The starting design is a 121-residue nanobody modelled against a polymerase nucleotidyl transferase domain-containing protein from Candidatus Daviesbacteria. Its three binding loops, the CDRs, lie across a strand of the target and the neighbouring helices and loops.

Target sequence: MGAETESRIDLARQATDLIVTYSRPQVRQVILFGSVARGQARPESDIDLCVVVPKWQDLEEGLLMERLREHLVVNRITVGPGAGEVHLHLFDELYLQQVAHEYMPELDEITLGVVAGIRKGRVLFG

Starting nanobody: EVQLVESGGGLVQPGGSLRLSCAASGRSFRVYPIGWFRQAPGKGRELVASISPIDGSTYYPDSVEGRFTISRDNAKRMVYLQMNSLRAEDTAVYYCAATLGLSFSSPLSYWGQGTQVTVSS

The predicted pose of the binder on its target:
Amino acid sequence: MGAETESRIDLARQATDLIVTYSRPQVRQVILFGSVARGQARPESDIDLCVVVPKWQDLEEGLLMERLREHLVVNRITVGPGAGEVHLHLFDELYLQQVAHEYMPELDEITLGVVAGIRKGRVLFG
Amino acid sequence: EVQLVESGGGLVQPGGSLRLSCAASGRSFRVYPIGWFRQAPGKGRELVASISPIDGSTYYPDSVEGRFTISRDNAKRMVYLQMNSLRAEDTAVYYCAATLGLSFSSPLSYWGQGTQVTVSS
Repeated sequence: MGAETESRIDLARQATDLIVTYSRPQVRQVILFGSVARGQARPESDIDLCVVVPKWQDLEEGLLMERLREHLVVNRITVGPGAGEVHLHLFDELYLQQVAHEYMPELDEITLGVVAGIRKGRVLFG
Repeated sequence: EVQLVESGGGLVQPGGSLRLSCAASGRSFRVYPIGWFRQAPGKGRELVASISPIDGSTYYPDSVEGRFTISRDNAKRMVYLQMNSLRAEDTAVYYCAATLGLSFSSPLSYWGQGTQVTVSS
């Protein structure tokens, strides 16, 4: 695991602490996935976090991701200019279960890659 | 990947109705939450309706609740926005969007090119 991966895991843990502290509704899990979770981070790699909440009502308000991003910016959780970003992927528990189990055969290659990556991801909280 | 094409926009008088359609393509359409957004000139995009692929539950902001209805037909790969009791402030370009997960700003979000709705007396 290289220096790029180690630094991004540390940032992912910092982001996770903020997400858990400031999120509404209560976060159930935060899962690191993608190249960082696989130990394959490069200087341009994003930090991909799957944030799992109990119910999808927060998507309906449209503001949860903006609030979480604001907290990340205020607390300087960034990978720097020209580097990748912290990407938040919001799922509720039921949606994640259905996409990961019942709908897997119907997924296109890109969607399948993301869902499989989350299933094999590194749980940072929960 | 999902491709989205909106249609049904046009000019309508205040108090009138319009039905927007969103034709979708892609194998994963059925599992994506779908939303309708609007953008008036000089303003940001505003979510006006969304529908869950899981249980069909819907969300509307106060500005359109009771007037707009989103519906979804997975077999036809269509999403609809029925807009009733239209007002001048509903004038905007309307976009259909699909996302993997619950955030339309995620990297797996897909957007149509938009359809103009103009409410004018």

All structures and binding effects here are computed, not measured. Numbering runs sequentially along each chain and follows no antibody scheme.

In CDR3, Leu102 forms a backbone hydrogen bond with target Leu90 and rests against target Trp56, Leu59, Phe91 and Asp92, while the binder's Leu100 occupies a largely hydrophobic patch around target Phe91 and Val115. Ile54 of CDR2 meets target Leu94, Tyr95 and Gln98. In CDR1, Arg30 forms a salt bridge with target Glu106, and the Val31 backbone hydrogen-bonds to target Tyr95. Each variant mutates the nanobody and is compared with the current lead, initially this design.

Predicted binding after Ser50Leu/Gly101Ile is weaker. Ser50 in CDR2 only grazes target Trp56, and Gly101 in CDR3 brushes target Leu90, Phe91 and Tyr95. The variant cannot be placed reliably, so its contacts are unknown. A branched side chain between the two interface leucines may crowd the loop, though either mutation could be responsible.

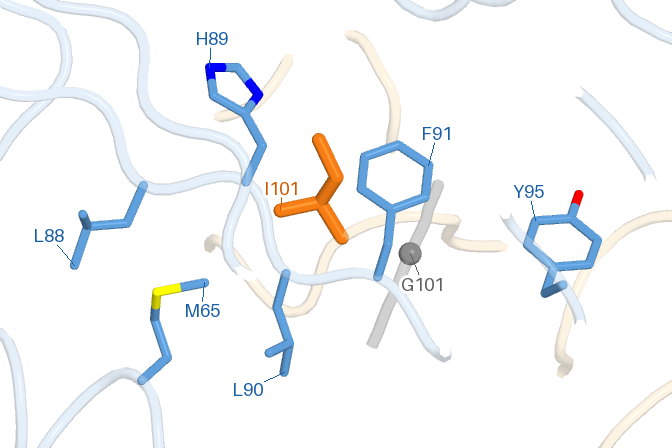
Gly101Ile, with the old residue in gray, the new one in orange, and target residues including Leu90, Phe91 and Tyr95 in blue. Throughout, dashed lines are the polar contacts of just the one model drawn; the text follows the consensus of the predictions, so the two can differ.

For Leu100Tyr/Leu102Arg, the computed binding outlook is likely negative. Both leucines cover mostly nonpolar surface around target Phe91, and no dependable pose emerges for their replacements. A larger phenolic ring and a charged guanidinium group are plausibly harder to bury there.

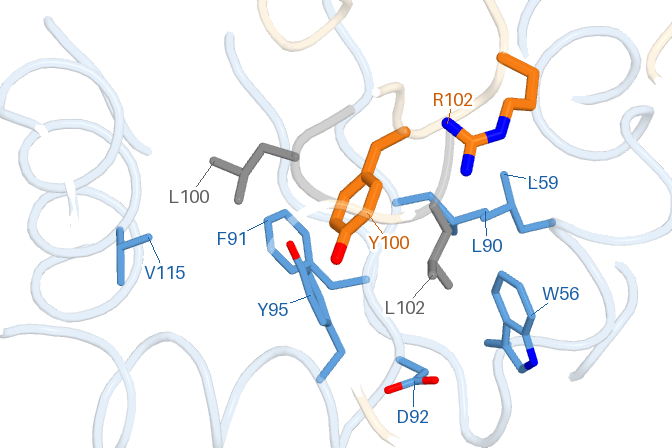
Leu100Tyr/Leu102Arg laid onto the lead's pose, with target Trp56, Phe91, Asp92 and Tyr95.

Introducing Leu102Gly/Phe104Gly is expected to lower binding. Glycine removes the side chain lying against target Trp56, Leu59 and Leu90, whereas the binder's Phe104 has no consistent target contact to lose. The resulting pose is uncertain. Lost packing and a more flexible CDR3 are both reasonable explanations.

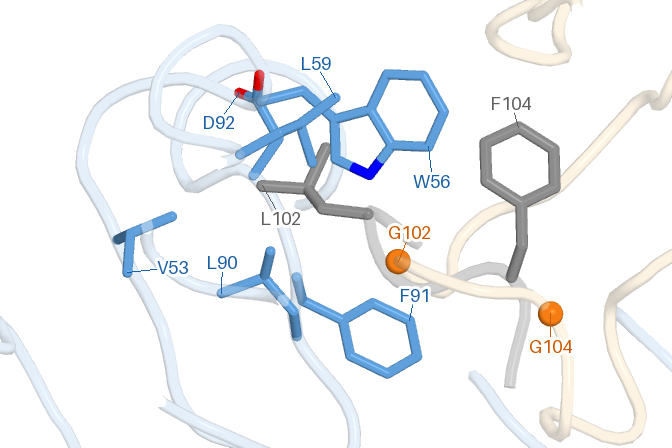
Leu102Gly/Phe104Gly beside target Trp56, Leu59 and Leu90.

Checked in silico, Tyr32Ala/Ser103Thr looks like a downgrade. Tyr32 of CDR1 lies against target Thr111 and hydrogen-bonds to it, while Ser103 of CDR3 skims target Met65 and Leu90. Alanine offers neither ring nor hydroxyl, which may account for the result, but the variant gives no trustworthy structure to confirm this.

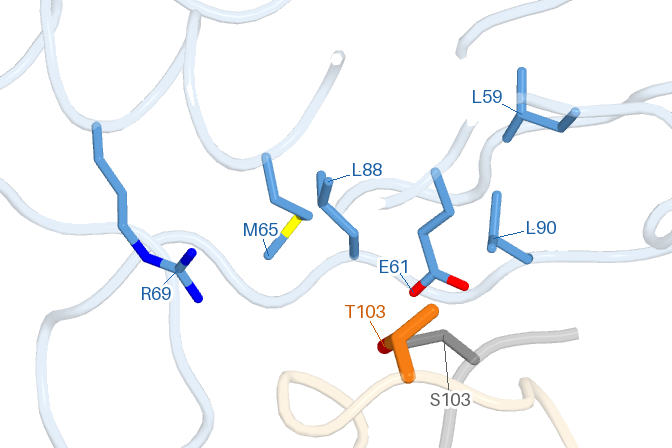
Ser103Thr near target Met65, Arg69 and Leu90.

Modelled binding after Ser28Arg/Ile54Arg is weaker. Ser28 of CDR1 hydrogen-bonds to the backbone of target Asp108, and Ile54 of CDR2 sits against target Leu94 and Tyr95. Where the arginines would settle is unresolved. Their length and charge may suit neither a short polar contact nor a nonpolar one.

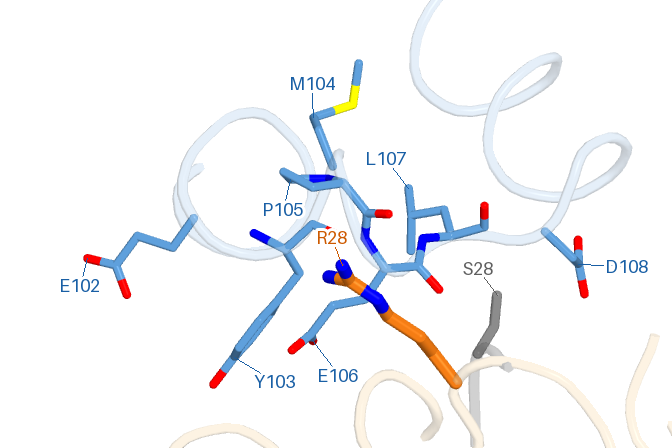
Ser28Arg laid onto the lead's pose, with target Glu106, Leu107 and Asp108.

The predicted outlook for Thr99Arg/Leu102Phe is likely negative. In CDR3, Thr99 makes only glancing contact with target Tyr95, while Leu102 fits along the target strand. No clear binding arrangement is found for the variant. Both mutations add bulk, which this stretch of loop may be unable to accommodate.

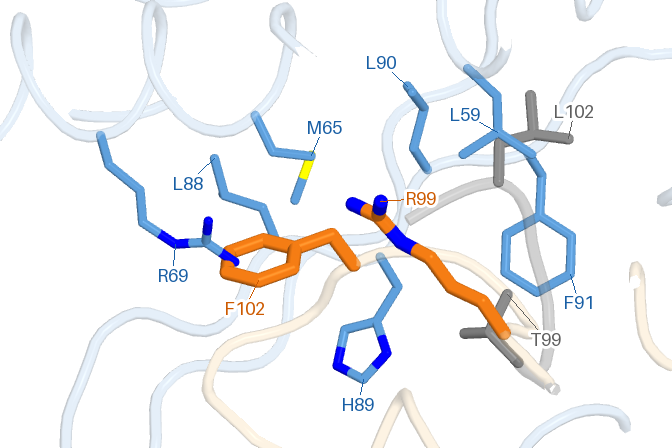
Thr99Arg/Leu102Phe laid onto the lead's pose, with target Leu59, Met65 and Leu90.

Introducing Ser105Pro/Leu108Ala is predicted to lower binding. Further along CDR3, Ser105 hydrogen-bonds to target Arg69 and Leu108 touches target Val114. Proline removes a hydroxyl and restricts the backbone, and alanine shortens the hydrophobic reach. Either could matter, and the variant's pose is too uncertain to say which.

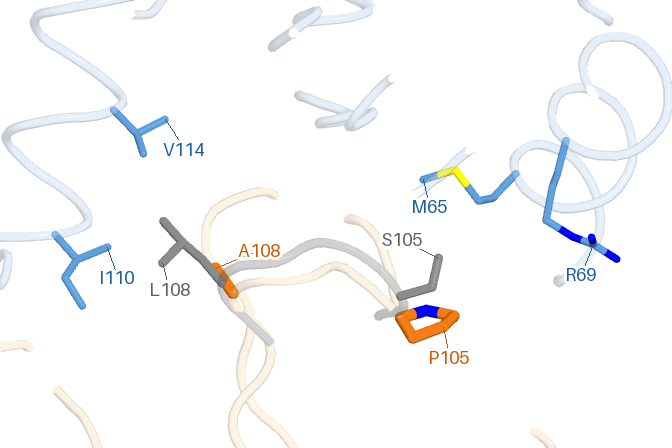
Ser105Pro/Leu108Ala with target Met65, Arg69, Ile110 and Val114.

In silico, Leu100Gly/Ser103Thr looks like a step down. The binder gives up the leucine that contacts target Phe91, Tyr95, Thr111, Val114 and Val115, and it no longer docks convincingly. An unfilled hydrophobic patch is a plausible cause, although Ser103Thr has now appeared in two weaker variants and may contribute.

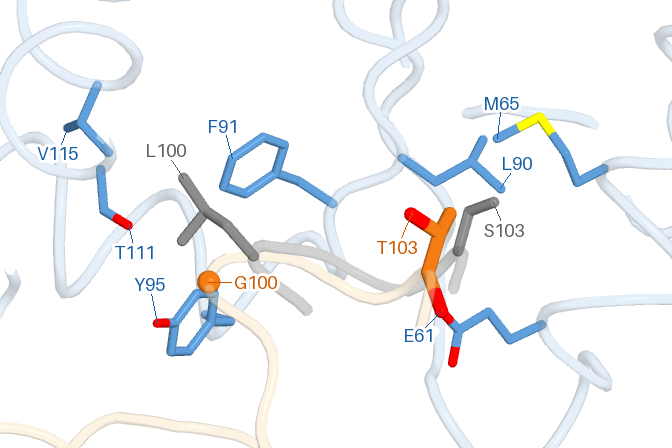
Leu100Gly/Ser103Thr with target Met65, Phe91, Tyr95 and Val115.

Predicted binding after Pro33Ile/Ser106Gly is much stronger. In CDR1, Ile33 rests on target Tyr95 just as proline does. In CDR3, Ser106 grazes target His89, while Gly106 grazes target Arg69 and Leu88. Elsewhere, binder Ser28 gains a hydrogen bond to target Thr111, and binder Tyr59 and Leu102 reach target Asp58 and Glu61, respectively. Binder Arg27 loses its hydrogen bond to target Pro105, and binder Leu100 loses contact with target Tyr95 and Val114.

These exchanges do not readily explain so large a gain. Removing a proline and adding a glycine may let the loops settle more favourably, but their effects cannot be separated. This variant becomes the current lead.

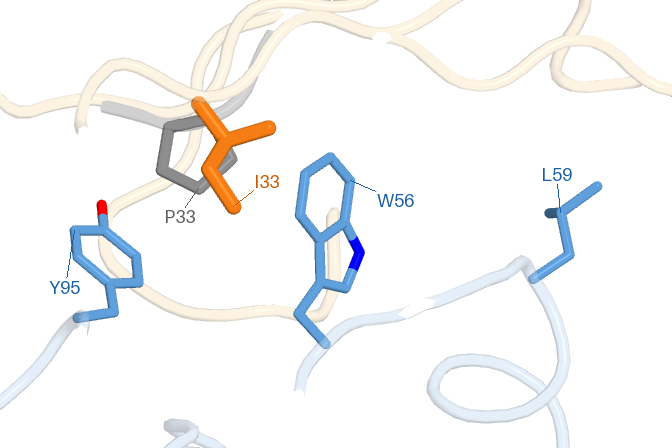
Pro33Ile with target Trp56, Leu59 and Tyr95.

For Val31His/Leu102Phe, the computed outlook is strongly negative. The binder's Val31 nestles against target Tyr103 and Leu107, where a larger, more polar histidine may fit poorly. Phenylalanine again replaces the leucine beside the target strand, and again the pose is unreliable. The repetition suggests that the ring is unwelcome, without isolating its effect.

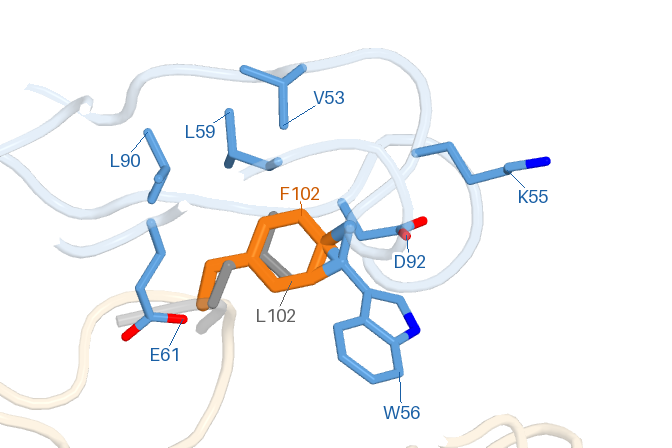
Leu102Phe among target Trp56, Leu59, Glu61 and Leu90.

Introducing Ser52Asn is expected to leave binding about the same. In the current lead, Ser52 of CDR2 has no persistent target contact, and asparagine only just reaches target Tyr95. Binder Pro53 loses contact with that tyrosine, as does binder Leu102 with target Glu61. The position seems peripheral, and serine is kept.

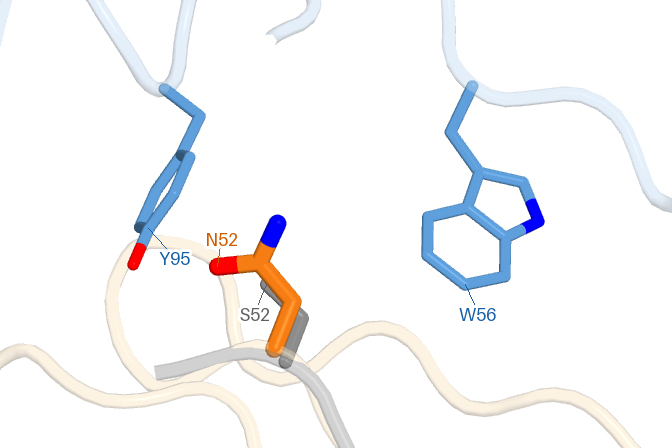
Ser52Asn with target Trp56 and Tyr95.

Checked in silico, Arg30Lys/Ile54Trp looks like a severe downgrade. The binder's Arg30 leans on target Tyr103 as well as pairing with target Glu106. Lysine keeps the charge but lacks the flat guanidinium group, and tryptophan may be too large for the site by target Tyr95 and Gln98. Without a credible pose, both explanations remain inferences.

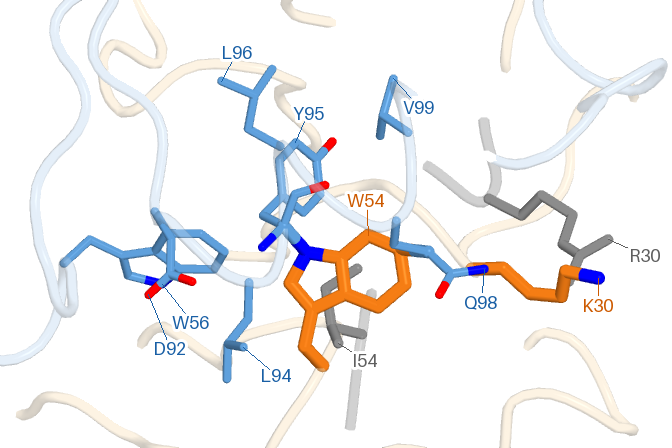
Arg30Lys/Ile54Trp with target Leu94, Tyr95, Gln98 and Val99.

Modelled binding after Ile54Phe is stronger. Phenylalanine keeps isoleucine's contacts with target Tyr95 and Gln98, leaves Leu94, and extends along the target helix to Val99 and Tyr103. Binder Arg27 now touches target Leu107 and Asp108, and binder Pro107 touches target Leu88, although binder Ser28 loses its hydrogen bond to target Thr111.

This single mutation earns the credit and joins the current lead. A flat, nonpolar ring apparently covers this helix well. Arginine and tryptophan may be too polar or bulky, but their accompanying mutations obscure the comparison.

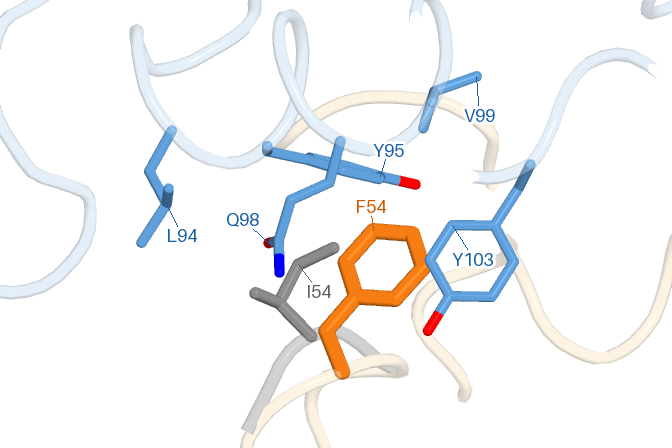
Ile54Phe with target Leu94, Tyr95, Gln98, Val99 and Tyr103.

The predicted outlook for Leu102Pro is strongly negative. The leucine contacts target Leu90, Phe91, Asp92 and Tyr95 and pairs its backbone with that of Leu90. With proline, the model finds no secure placement. Proline lacks an amide hydrogen, fits poorly in paired strands and has less reach, so it probably disrupts both pairing and packing.

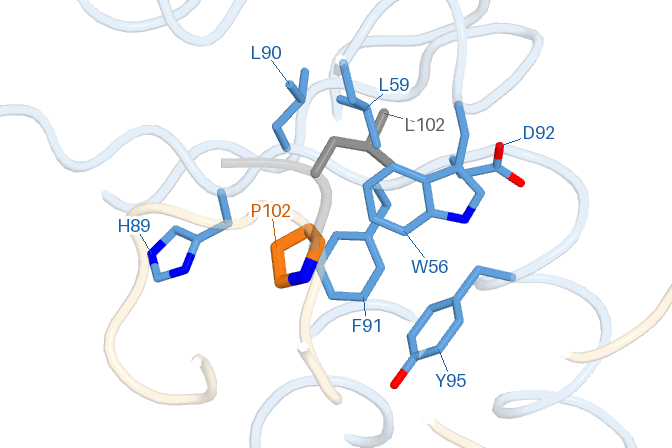
Leu102Pro beside target Leu90, Phe91, Asp92 and Tyr95.

Introducing Ile33Met/Ser57His is predicted to raise binding. Where the binder's Ile33 rests on target Tyr95, Met33 reaches target Trp56 and hydrogen-bonds to that tyrosine through its backbone. Binder Val31 also gains contact with target Val99. Position 57 in CDR2 makes no steady contact as either serine or histidine. The flexible methionine is thus the more visible candidate, though its effect is not isolated. Both mutations enter the current lead.

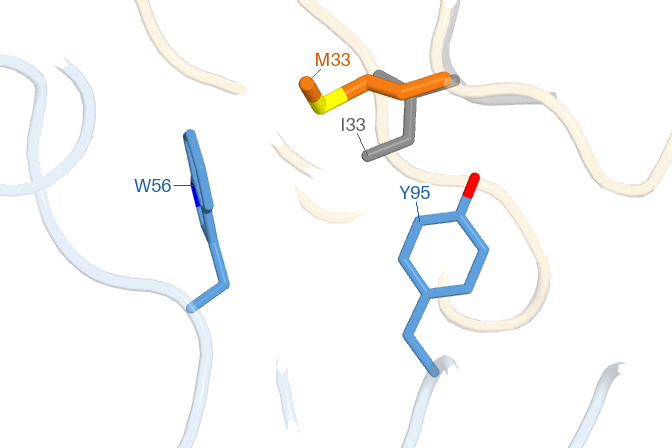
Ile33Met with target Trp56 and Tyr95.

In silico, Leu102Lys/Leu108His looks like a downgrade. Binder Lys102 keeps the backbone bond to target Leu90, touches target Glu61 and forms a salt bridge with target Asp92, but loses leucine's contacts with target Trp56 and Tyr95. Binder His108 still touches target Val114, while CDR1 loses packing against target Val99 and Tyr103. The new charge pair apparently fails to repay the lost nonpolar contact.

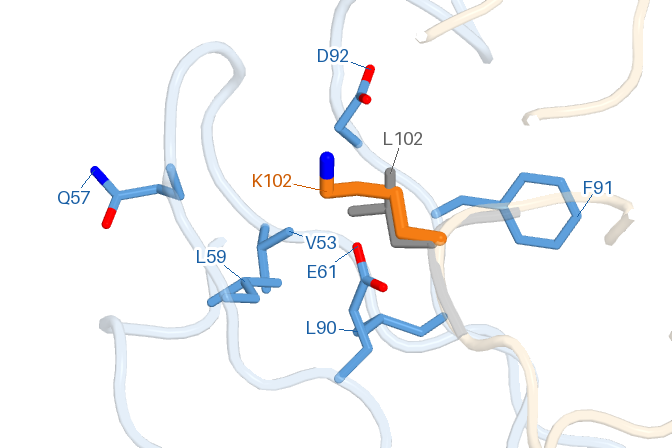
Leu102Lys with target Glu61, Leu90, Phe91 and Asp92.

Predicted binding after Arg30Tyr/Leu100Ile is much weaker. Tyrosine cannot reproduce arginine's salt bridge to target Glu106, and isoleucine branches closer to the backbone than the leucine that fits against target Phe91 and Thr111. The new contacts cannot be established, so lost charge, altered shape or both may be responsible.

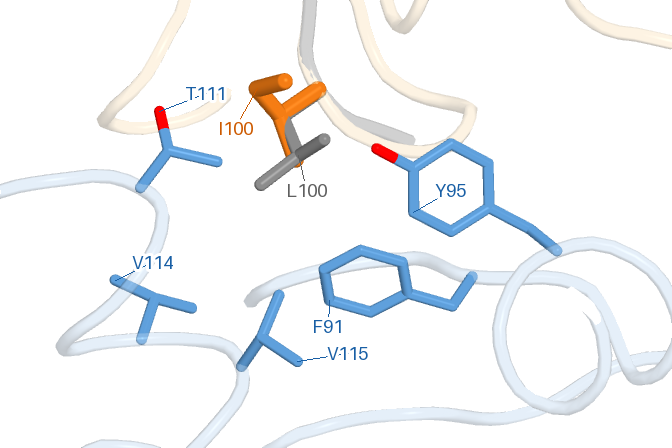
Leu100Ile with target Phe91, Thr111 and Val115.

The best design overall is Pro33Met/Ile54Phe/Ser57His/Ser106Gly relative to the start. It has a confidently modelled interface and is predicted to bind far better than the starting nanobody.

Final sequence: EVQLVESGGGLVQPGGSLRLSCAASGRSFRVYMIGWFRQAPGKGRELVASISPFDGHTYYPDSVEGRFTISRDNAKRMVYLQMNSLRAEDTAVYYCAATLGLSFSGPLSYWGQGTQVTVSS

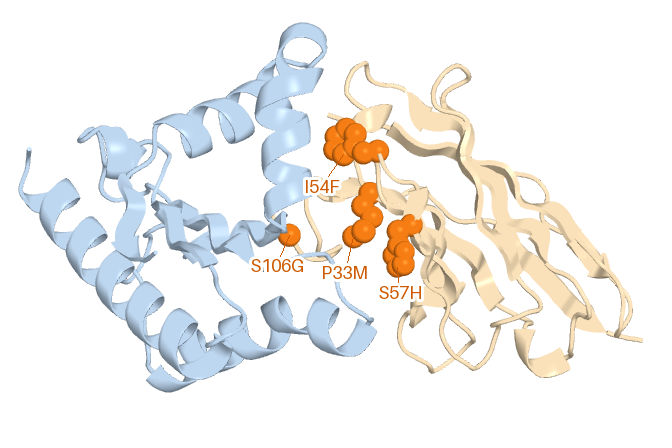
The final complex, with the target in pale blue, the binder in pale orange and the side chains that differ from the start as orange spheres.

For this target, the predictions favour a nonpolar centre with polar contacts around it. In CDR3, they favour leucine at 102, with its backbone paired to target Leu90, and leucine at 100, against target Phe91 and Thr111. Around target Tyr95, they favour phenylalanine at binder position 54 and, less certainly, methionine at 33 reaching target Trp56. The backbones of binder Val31, Met33 and Gly101 all hydrogen-bond to that tyrosine. Binder Gly106 and His57 accompany predicted gains, but their own contributions are unknown.

At the edges, the favoured design keeps Arg30 for target Glu106, Ser28 for target Asp108, Tyr32 for target Thr111, Ser105 for target Arg69 and Leu108 for target Val114. The clearest thing to avoid is proline at binder position 102. Paired mutations also argue against shrinking or reshaping either central leucine, adding bulk at 101, replacing Arg30, or putting a positive charge at 54 or 102, even where a salt bridge can form.